Client: What is the starting design, and how does it sit?

Consultant: It is an antibody Fv against a tail tube GTA-gp10-like protein from Pseudomonadota. Every structure and outcome here is computed, and none has been confirmed by experiment.

Client: The target sequence is MKPFRGETRFNALSQDWVLLFDFNALALFEEERGVPALDVIAALEDEDKPPRISDLRLLLWVGLVRHQPEVTLQQAGDIMSEAPTALMEGISAALPPAPTKGRGKGKGTQRGK

The starting Fv, numbered sequentially along each chain, is VH: QVQLQESGPGLVAPSQSLSITCTVSGFSLDIAAVNWVRQPPGKGLEWLGMIYANGSSSYNSALKSRLSISKDNSKSQVFLKMNSLHTDDTARYYCARDKLQVMAYWGQGTTLTVSS VL: DIVLTQSPASLSASVGETVTITCRASGNVYNELAWYQQKQGKSPQLLVYYADDLADGVPSRFSGSGSGTQYSLKINSLQPEDFGSYYCQHHAGSSRTFGGGTKLEIK

Modelled complex:
């Protein structure tokens, strides 16, 4: 999988932020949390098992630290409250959205095997 | 396994410069920040500064004019340089790697003595 | 820069006692506060991060608490291996500061 480099810019806490989920941001998440970052990102689409709020904050933090290395987890939490769409916009900008199949909610498709 | 190891000159004269190297293994300097901390004999811990994964640095404001922290990611090394040494700079010098923004992994430290 | 004031500077206690060490910050550190233990001749070791989260491998007799500018480390049922020095440290913002330390001696 090739990394898809894309920066997202937004305003929160009366300042401008740059969010970037490159391979090193994902690697930092895995070092800090102990699970693959892509598994947590994939879980964002799971209505039955949403990610922990602390995982979302950590994910935002690792994306922010790329350009704002001094950012704290407290600030990341405050940003989630003030700019609730920033995390998903950053993920979409940086990671390819090449789904193998689009899934509507509430559907069941039986598969053999 | 995360490991950090400091190496330095041991003894330096006043007014000279210090150069200490932190060699790391078990993690990449592309992803993790490294701090420098010192401890004078019989005294407490003093944070000197840090270098972030992206290569930018922060410093203790009281020492900022004398300090420079740099790294070479390909050699897995972080460098502390301090100019204009005086006897109060005698201390054990540690490097420490962040986890969750706290110093979770420490080297064993290296002693610097500043004496004529 | 935020200044951390630890108290007491030194403390003597017997095995089995409970002790509390305090750390007061000159400004709000937003639970971005850690505690370290340093045994004589050894490197510091992380005990607590984010005010009240125990680091891996730290015995449950250690606990951290506090918020804002007031923080504490509590050691229940002291053991002989608990003597040494204890430091608080904040990481709110771009600077980091240690408290002055508390030397804990076992009677």
């Amino acid at each position: 999988m090739k990394p898809f480099r894309g920066e997202t810019r937004f305003n929160a806490l009366s300042q401008d932020w740059v969010l970037l989920f490159d391979f090193n941001a994902l690697a930092l998440f895995e070092e800090e949390r102990g699970v693959p970052a892509l598994d947590v990102i994939a879980a964002l689409e799971d209505e039955d098992k949403p990610p922990r709020i602390s995982d979302l904050r950590l994910l935002l933090w690792v994306g922010l630290v790329r350009h704002q290395p001094e950012v704290t987890l407290q600030q990341a939490g405050d940003i989630m409250s003030e700019a609730p769409t920033a995390l998903m916009e950053g993920i979409s900008a940086a990671l390819p959205p090449a789904p193998t199949k689009g899934r509507g909610k509430g559907k069941g498709t039986q598969r053999g095997k | 396994q995360v490991q950090l190891q400091e190496s330095g000159p041991g003894l330096v004269a006043p007014s000279q410069s210090l150069s200490i190297t932190c060699t790391v293994s078990g993690f990449s300097l592309d992803i993790a920040a490294v701090n420098w901390v010192r401890q004078p004999p019989g005294k407490g811990l003093e944070w000197l500064g840090m270098i972030y994964a992206n290569g930018s640095s922060s410093y203790n404001s009281a020492l900022k004019s004398r300090l420079s922290i740099s790294k070479d990611n390909s050699k897995s090394q972080v460098f502390l340089k301090m100019n204009s040494l005086h006897t109060d700079d005698t201390a054990r010098y540690y490097c420490a790697r962040d986890k969750l923004q706290v110093m979770a992994y420490w080297g064993q430290g290296t002693t610097l003595t500043v004496s004529s | 820069d935020i200044v951390l004031t630890q108290s007491p500077a030194s403390l003597s206690a017997s095995v089995g006692e409970t002790v509390t060490i305090t750390c007061r910050a000159s400004g709000n550190v937003y639970n971005e506060l850690a505690w370290y233990q340093q045994k004589q001749g050894k490197s510091p070791q992380l005990l607590v991060y984010y005010a009240d989260d125990l680091a891996d491998g730290v015995p449950s007799r250690f606990s951290g608490s506090g918020s804002g500018t007031q923080y504490s480390l509590k050691i229940n049922s002291l053991q002989p291996e608990d003597f040494g020095s204890y430091y608080c440290q904040h990481h709110a913002g771009s600077s980091r500061t240690f408290g002055g330390g508390t030397k804990l001696e076992i009677k």

Consultant: On the target's helices, heavy Ile31 rests against Asn24, Ala27 and Glu31, heavy Arg97 forms a salt bridge with Glu31, and heavy Leu100 meets Glu32. Heavy Tyr52 covers the target's loop residues Pro69 and Glu70. Heavy Gln101 lies against target Trp61 and hydrogen-bonds to the backbone of Val71 and Leu73. Light Tyr30, Glu32 and Tyr50 reach target Leu73 and Gln74.

Client: What does the first round, heavy D30L with light G93L, do?

Consultant: Predicted affinity is far lower. Heavy Asp30 only grazes target Asn24 and Arg66, and light Gly93 target Glu70 and Thr72. The variant has no reliable pose, and such faint contacts don't explain why.

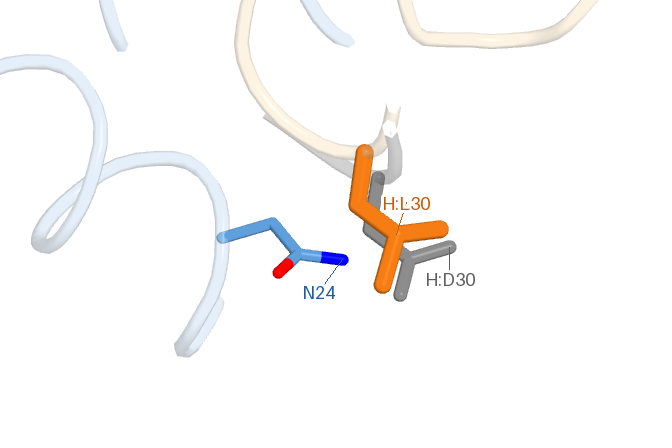
Heavy D30L near target Asn24, with the old side chain gray, the new one orange and target residues blue. These views use one predicted model apiece and draw its polar contacts as dashes; the text follows the consensus of the predictions, so the two can differ.

Client: And heavy I31L with heavy S58A?

Consultant: It scores far below the start and cannot be placed confidently. Leucine branches differently from isoleucine and may fit less well against target Asn24, Ala27 and Glu31, though heavy Ser58, at the edge of Glu70, changes too.

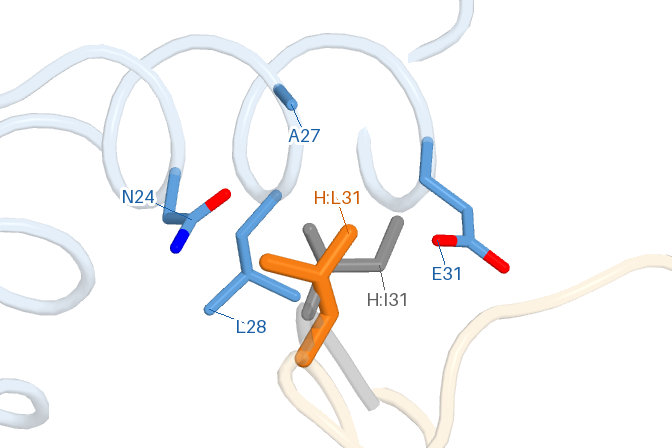
Heavy I31L with target Asn24, Ala27, Leu28 and Glu31.

Client: Heavy Y52F with heavy R97Y?

Consultant: Predicted affinity is much lower, with no dependable pose. The ring covering target Pro69 and Glu70 loses its hydroxyl, and the charge pairing with target Glu31 goes. Either could matter.

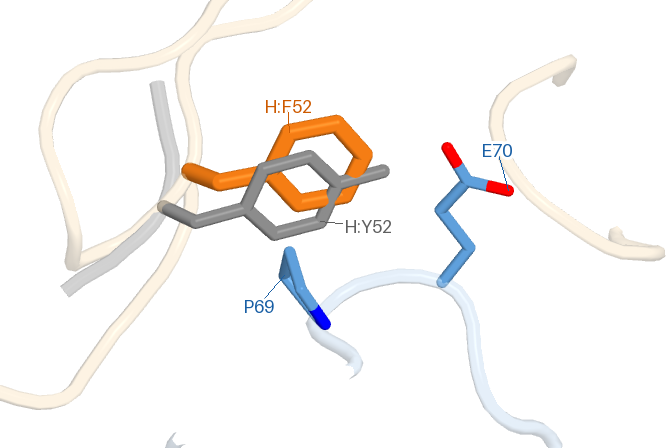
Heavy Y52F with target Pro69 and Glu70.

Client: What about heavy S58F with heavy K99N?

Consultant: That scores far below the start, its placement uncertain. Both original residues make only slight contact. Bulk beside target Glu70, or losing a positive charge near Glu31 and Glu32, might be the cost.

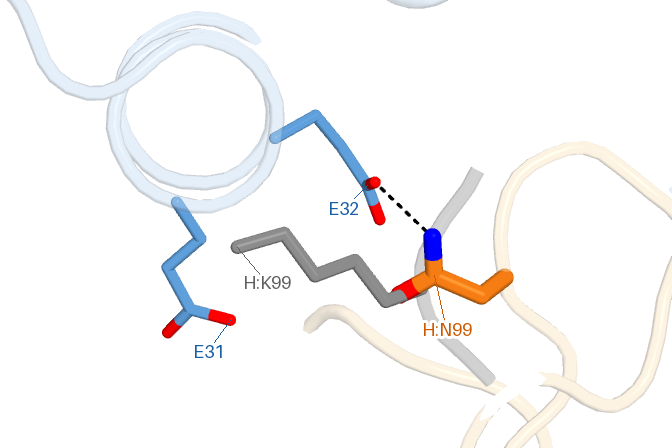
Heavy K99N with target Glu31 and Glu32.

Client: Heavy D98L with light S94D?

Consultant: Predicted affinity is far lower, and no clear pose emerges. Light Ser94 lies against target Glu70, which could repel an aspartate. Heavy Asp98 only brushes target Glu32, so its role is unclear.

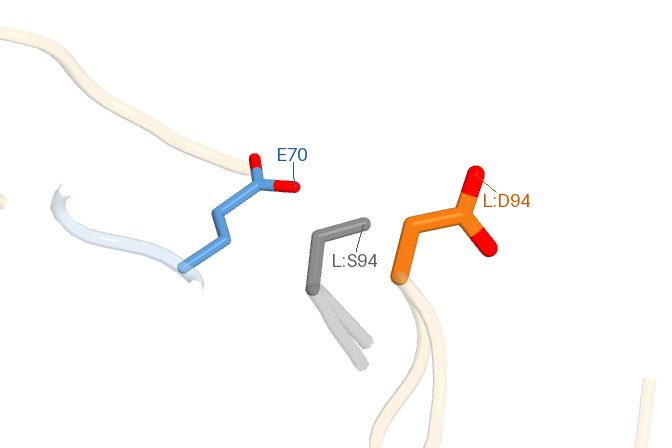
Light S94D with target Glu70.

Client: How about heavy I31S with heavy L100R?

Consultant: The pair scores far below the start, without a trustworthy pose. Serine offers little surface to the target helix at Ala27. Arginine might seem suited to target Glu32, but it replaces a leucine already nestled there.

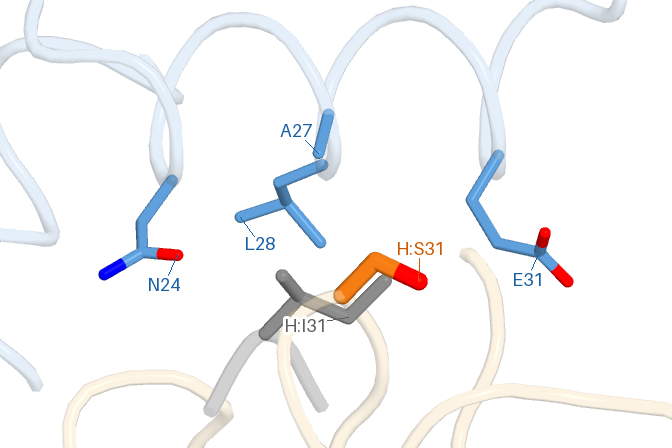
Heavy I31S with target Asn24, Ala27, Leu28 and Glu31.

Client: Heavy R97G with light A92Y?

Consultant: Predicted affinity is much lower, and the pose is unresolved. Glycine cannot make the salt bridge to target Glu31, and tyrosine adds bulk where alanine just skims target Thr72.

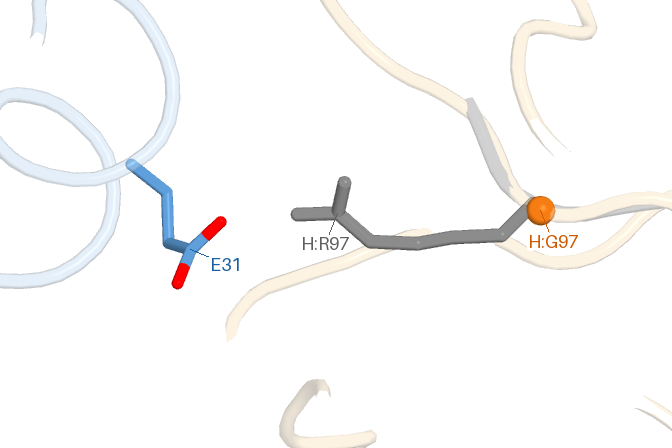
Heavy R97G, laid onto the earlier design's pose, with target Glu31.

Client: And light Y30T with light A92S?

Consultant: This scores above the start and becomes the working design. Where the tyrosine leans on target Gln74, threonine hydrogen-bonds to it, which may suit that polar residue better. Light Ser92 has no steady contact, and light Glu32 loses its bond to the Gln74 backbone. Neither mutation can be credited alone.

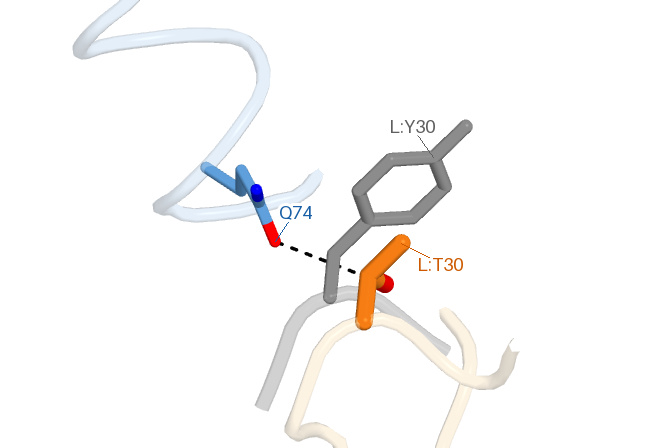
Light Y30T with target Gln74.

Client: Heavy A32I with heavy M103P?

Consultant: Predicted affinity is higher, so both join the working design. Neither original residue holds the target steadily. Heavy Ile32 now reaches target Glu31, plausibly filling a gap, while heavy Pro103 could act only indirectly. Heavy Lys99 trades a bond to the target's Glu31 backbone for a salt bridge with Glu32. Heavy Ser58 gains a hydrogen bond to target Glu70, and light Ser92 settles against Thr72.

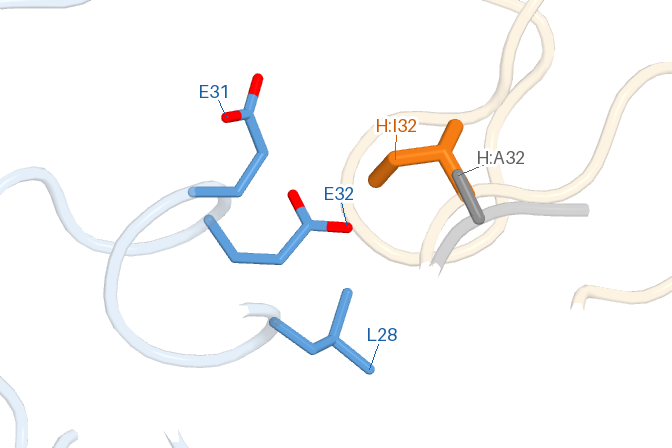
Heavy A32I with target Leu28, Glu31 and Glu32.

Client: On that background, heavy I31S with heavy S56N?

Consultant: It scores far below the working design. Heavy Ser31 only grazes target Asn24 and Ala27, where isoleucine sits snugly, and heavy Asn56 loses a faint touch on Pro69. The new contacts of heavy Ser58 and light Ser92 also go, suggesting wider loosening.

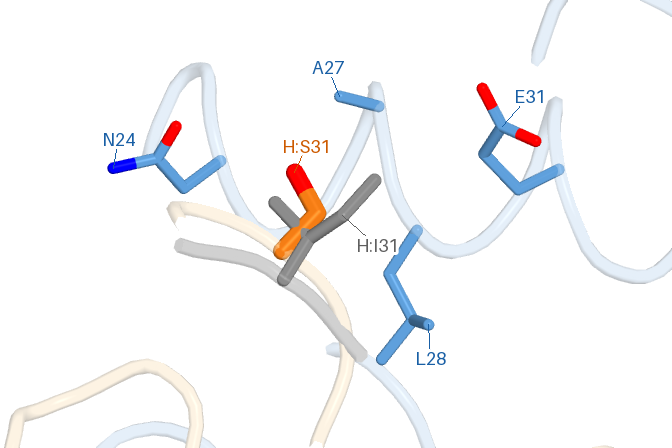
Heavy I31S with target Asn24, Ala27, Leu28 and Glu31.

Client: Heavy I32Y with heavy S58A?

Consultant: Predicted affinity is about unchanged, and the working design stays. Tyrosine spreads over target Leu28, Glu31 and Glu32, hydrogen-bonding to Glu32, while alanine gives up the bond to Glu70. Heavy Arg97 switches from target Glu31 to Glu32, and the backbone bonds involving heavy Leu100 and Gln101 are partly lost or rearranged. Gains and losses may cancel.

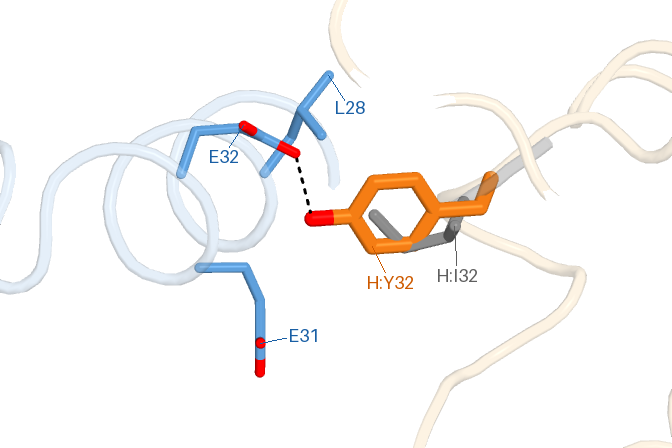
Heavy I32Y with target Leu28, Glu31 and Glu32.

Client: What of heavy I31S with heavy Y52V?

Consultant: That scores far below the working design, with no convincing pose. Both side chains shrink, probably weakening the hold on target Asn24 and Ala27 and on Pro69 and Glu70 at once.

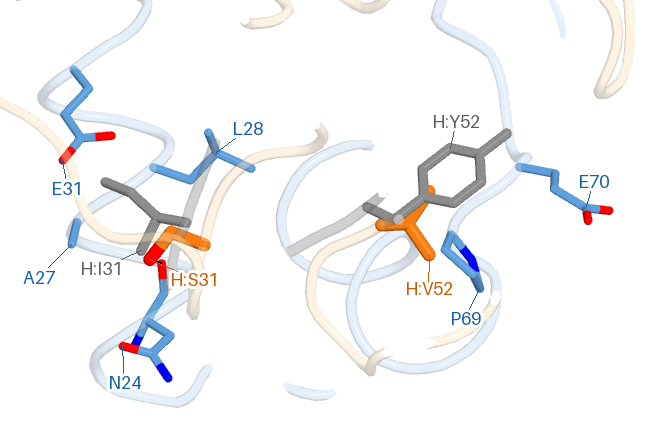
Heavy I31S and Y52V with target Asn24, Ala27, Leu28, Glu31, Pro69 and Glu70.

Client: Heavy D30Y with heavy Y52G?

Consultant: Predicted affinity is far lower. Heavy Tyr30 merely brushes target Asn24, as aspartate does, while glycine abandons Pro69 and Glu70, the likelier cause. Heavy Gln101 also shifts a backbone bond from target Leu73 to Pro69.

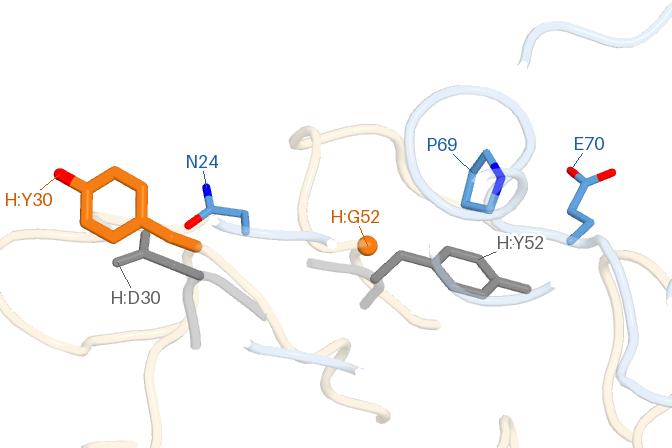
Heavy Y52G and D30Y with target Asn24, Pro69 and Glu70.

Client: And heavy I31M with light S94V?

Consultant: The variant scores far below the working design. Methionine keeps target Ala27 but loses Asn24, although valine sits closer against target Glu70 than serine does. Being hydrophobic may not be enough at heavy position 31.

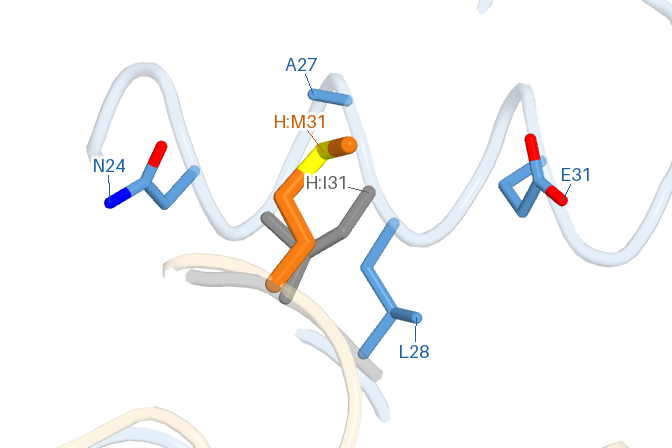
Heavy I31M with target Asn24, Ala27, Leu28 and Glu31.

Client: Heavy L100A with light D56Y?

Consultant: Predicted affinity is lower. Alanine keeps the backbone hydrogen bond to target Glu32 but loses the side-chain packing, and heavy Lys99 loses its salt bridge there. Light position 56 has no steady contact either way, so the missing leucine is the likelier explanation.

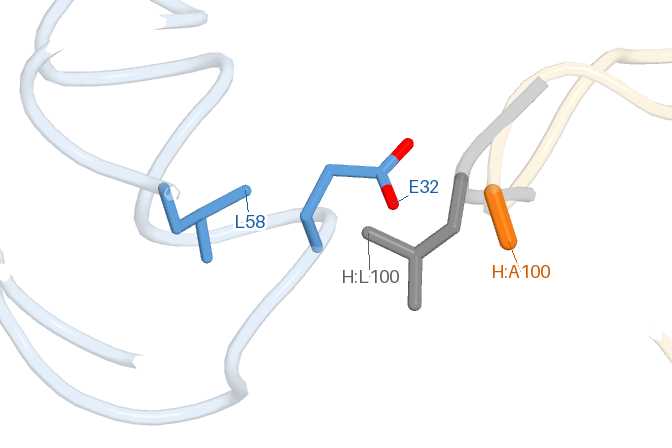
Heavy L100A with target Glu32 and Leu58.

Client: Heavy I32T with heavy Y52L?

Consultant: It scores far below the working design. Threonine no longer rests on target Glu31 and just skims Leu28. Leucine keeps target Pro69 but not Glu70, which also loses its bond from heavy Ser58. Both sites seem underfilled.

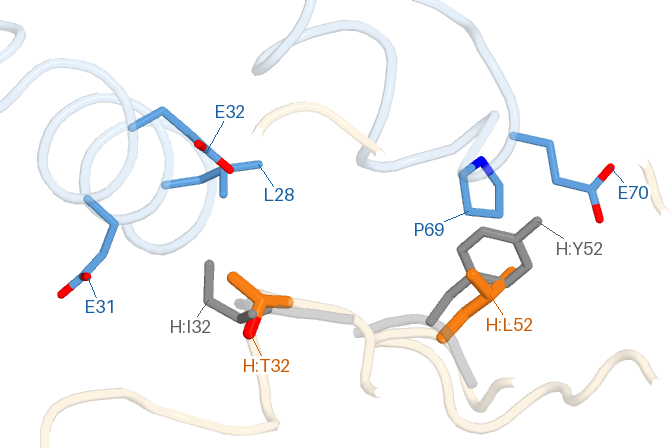
Heavy Y52L and I32T with target Leu28, Glu31, Glu32, Pro69 and Glu70.

Client: Which design is best overall?

Consultant: The one carrying light Y30T and A92S with heavy A32I and M103P. Its predicted affinity is far higher than the start's, with moderate confidence in the modelled interface. Its sequence is VH: QVQLQESGPGLVAPSQSLSITCTVSGFSLDIIAVNWVRQPPGKGLEWLGMIYANGSSSYNSALKSRLSISKDNSKSQVFLKMNSLHTDDTARYYCARDKLQVPAYWGQGTTLTVSS VL: DIVLTQSPASLSASVGETVTITCRASGNVTNELAWYQQKQGKSPQLLVYYADDLADGVPSRFSGSGSGTQYSLKINSLQPEDFGSYYCQHHSGSSRTFGGGTKLEIK

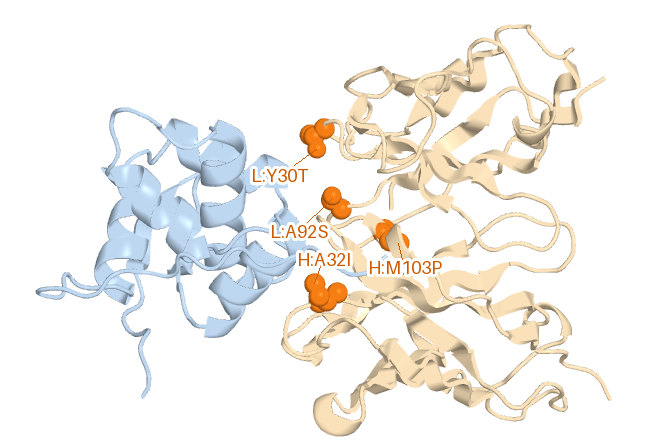
The final complex, with the target pale blue, the binder pale orange and side chains that differ from the start as orange spheres.

Client: So what does this target want from a binder?

Consultant: Mutations always come in pairs here, so single-position lessons are inferences. The predictions favor isoleucine at heavy 31 against target Asn24 and Ala27, a sizeable side chain at heavy 32 against Glu31, and tyrosine at heavy 52 across Pro69 and Glu70. Every variant replacing heavy Ile31 or Tyr52 scores far lower.

They also favor positive charges at heavy 97 and 99 for target Glu31 and Glu32, with heavy Leu100 packed alongside. Heavy Gln101, never varied, supplies hydrogen bonds to the target backbone at Val71 and Leu73. On the light chain, small polar residues at 30 and 92 do well together, while light Glu32 and Tyr50 hold target Thr72 and Leu73. The predictions argue against shrinking the packing residues, removing those positive charges or placing an acid beside target Glu70.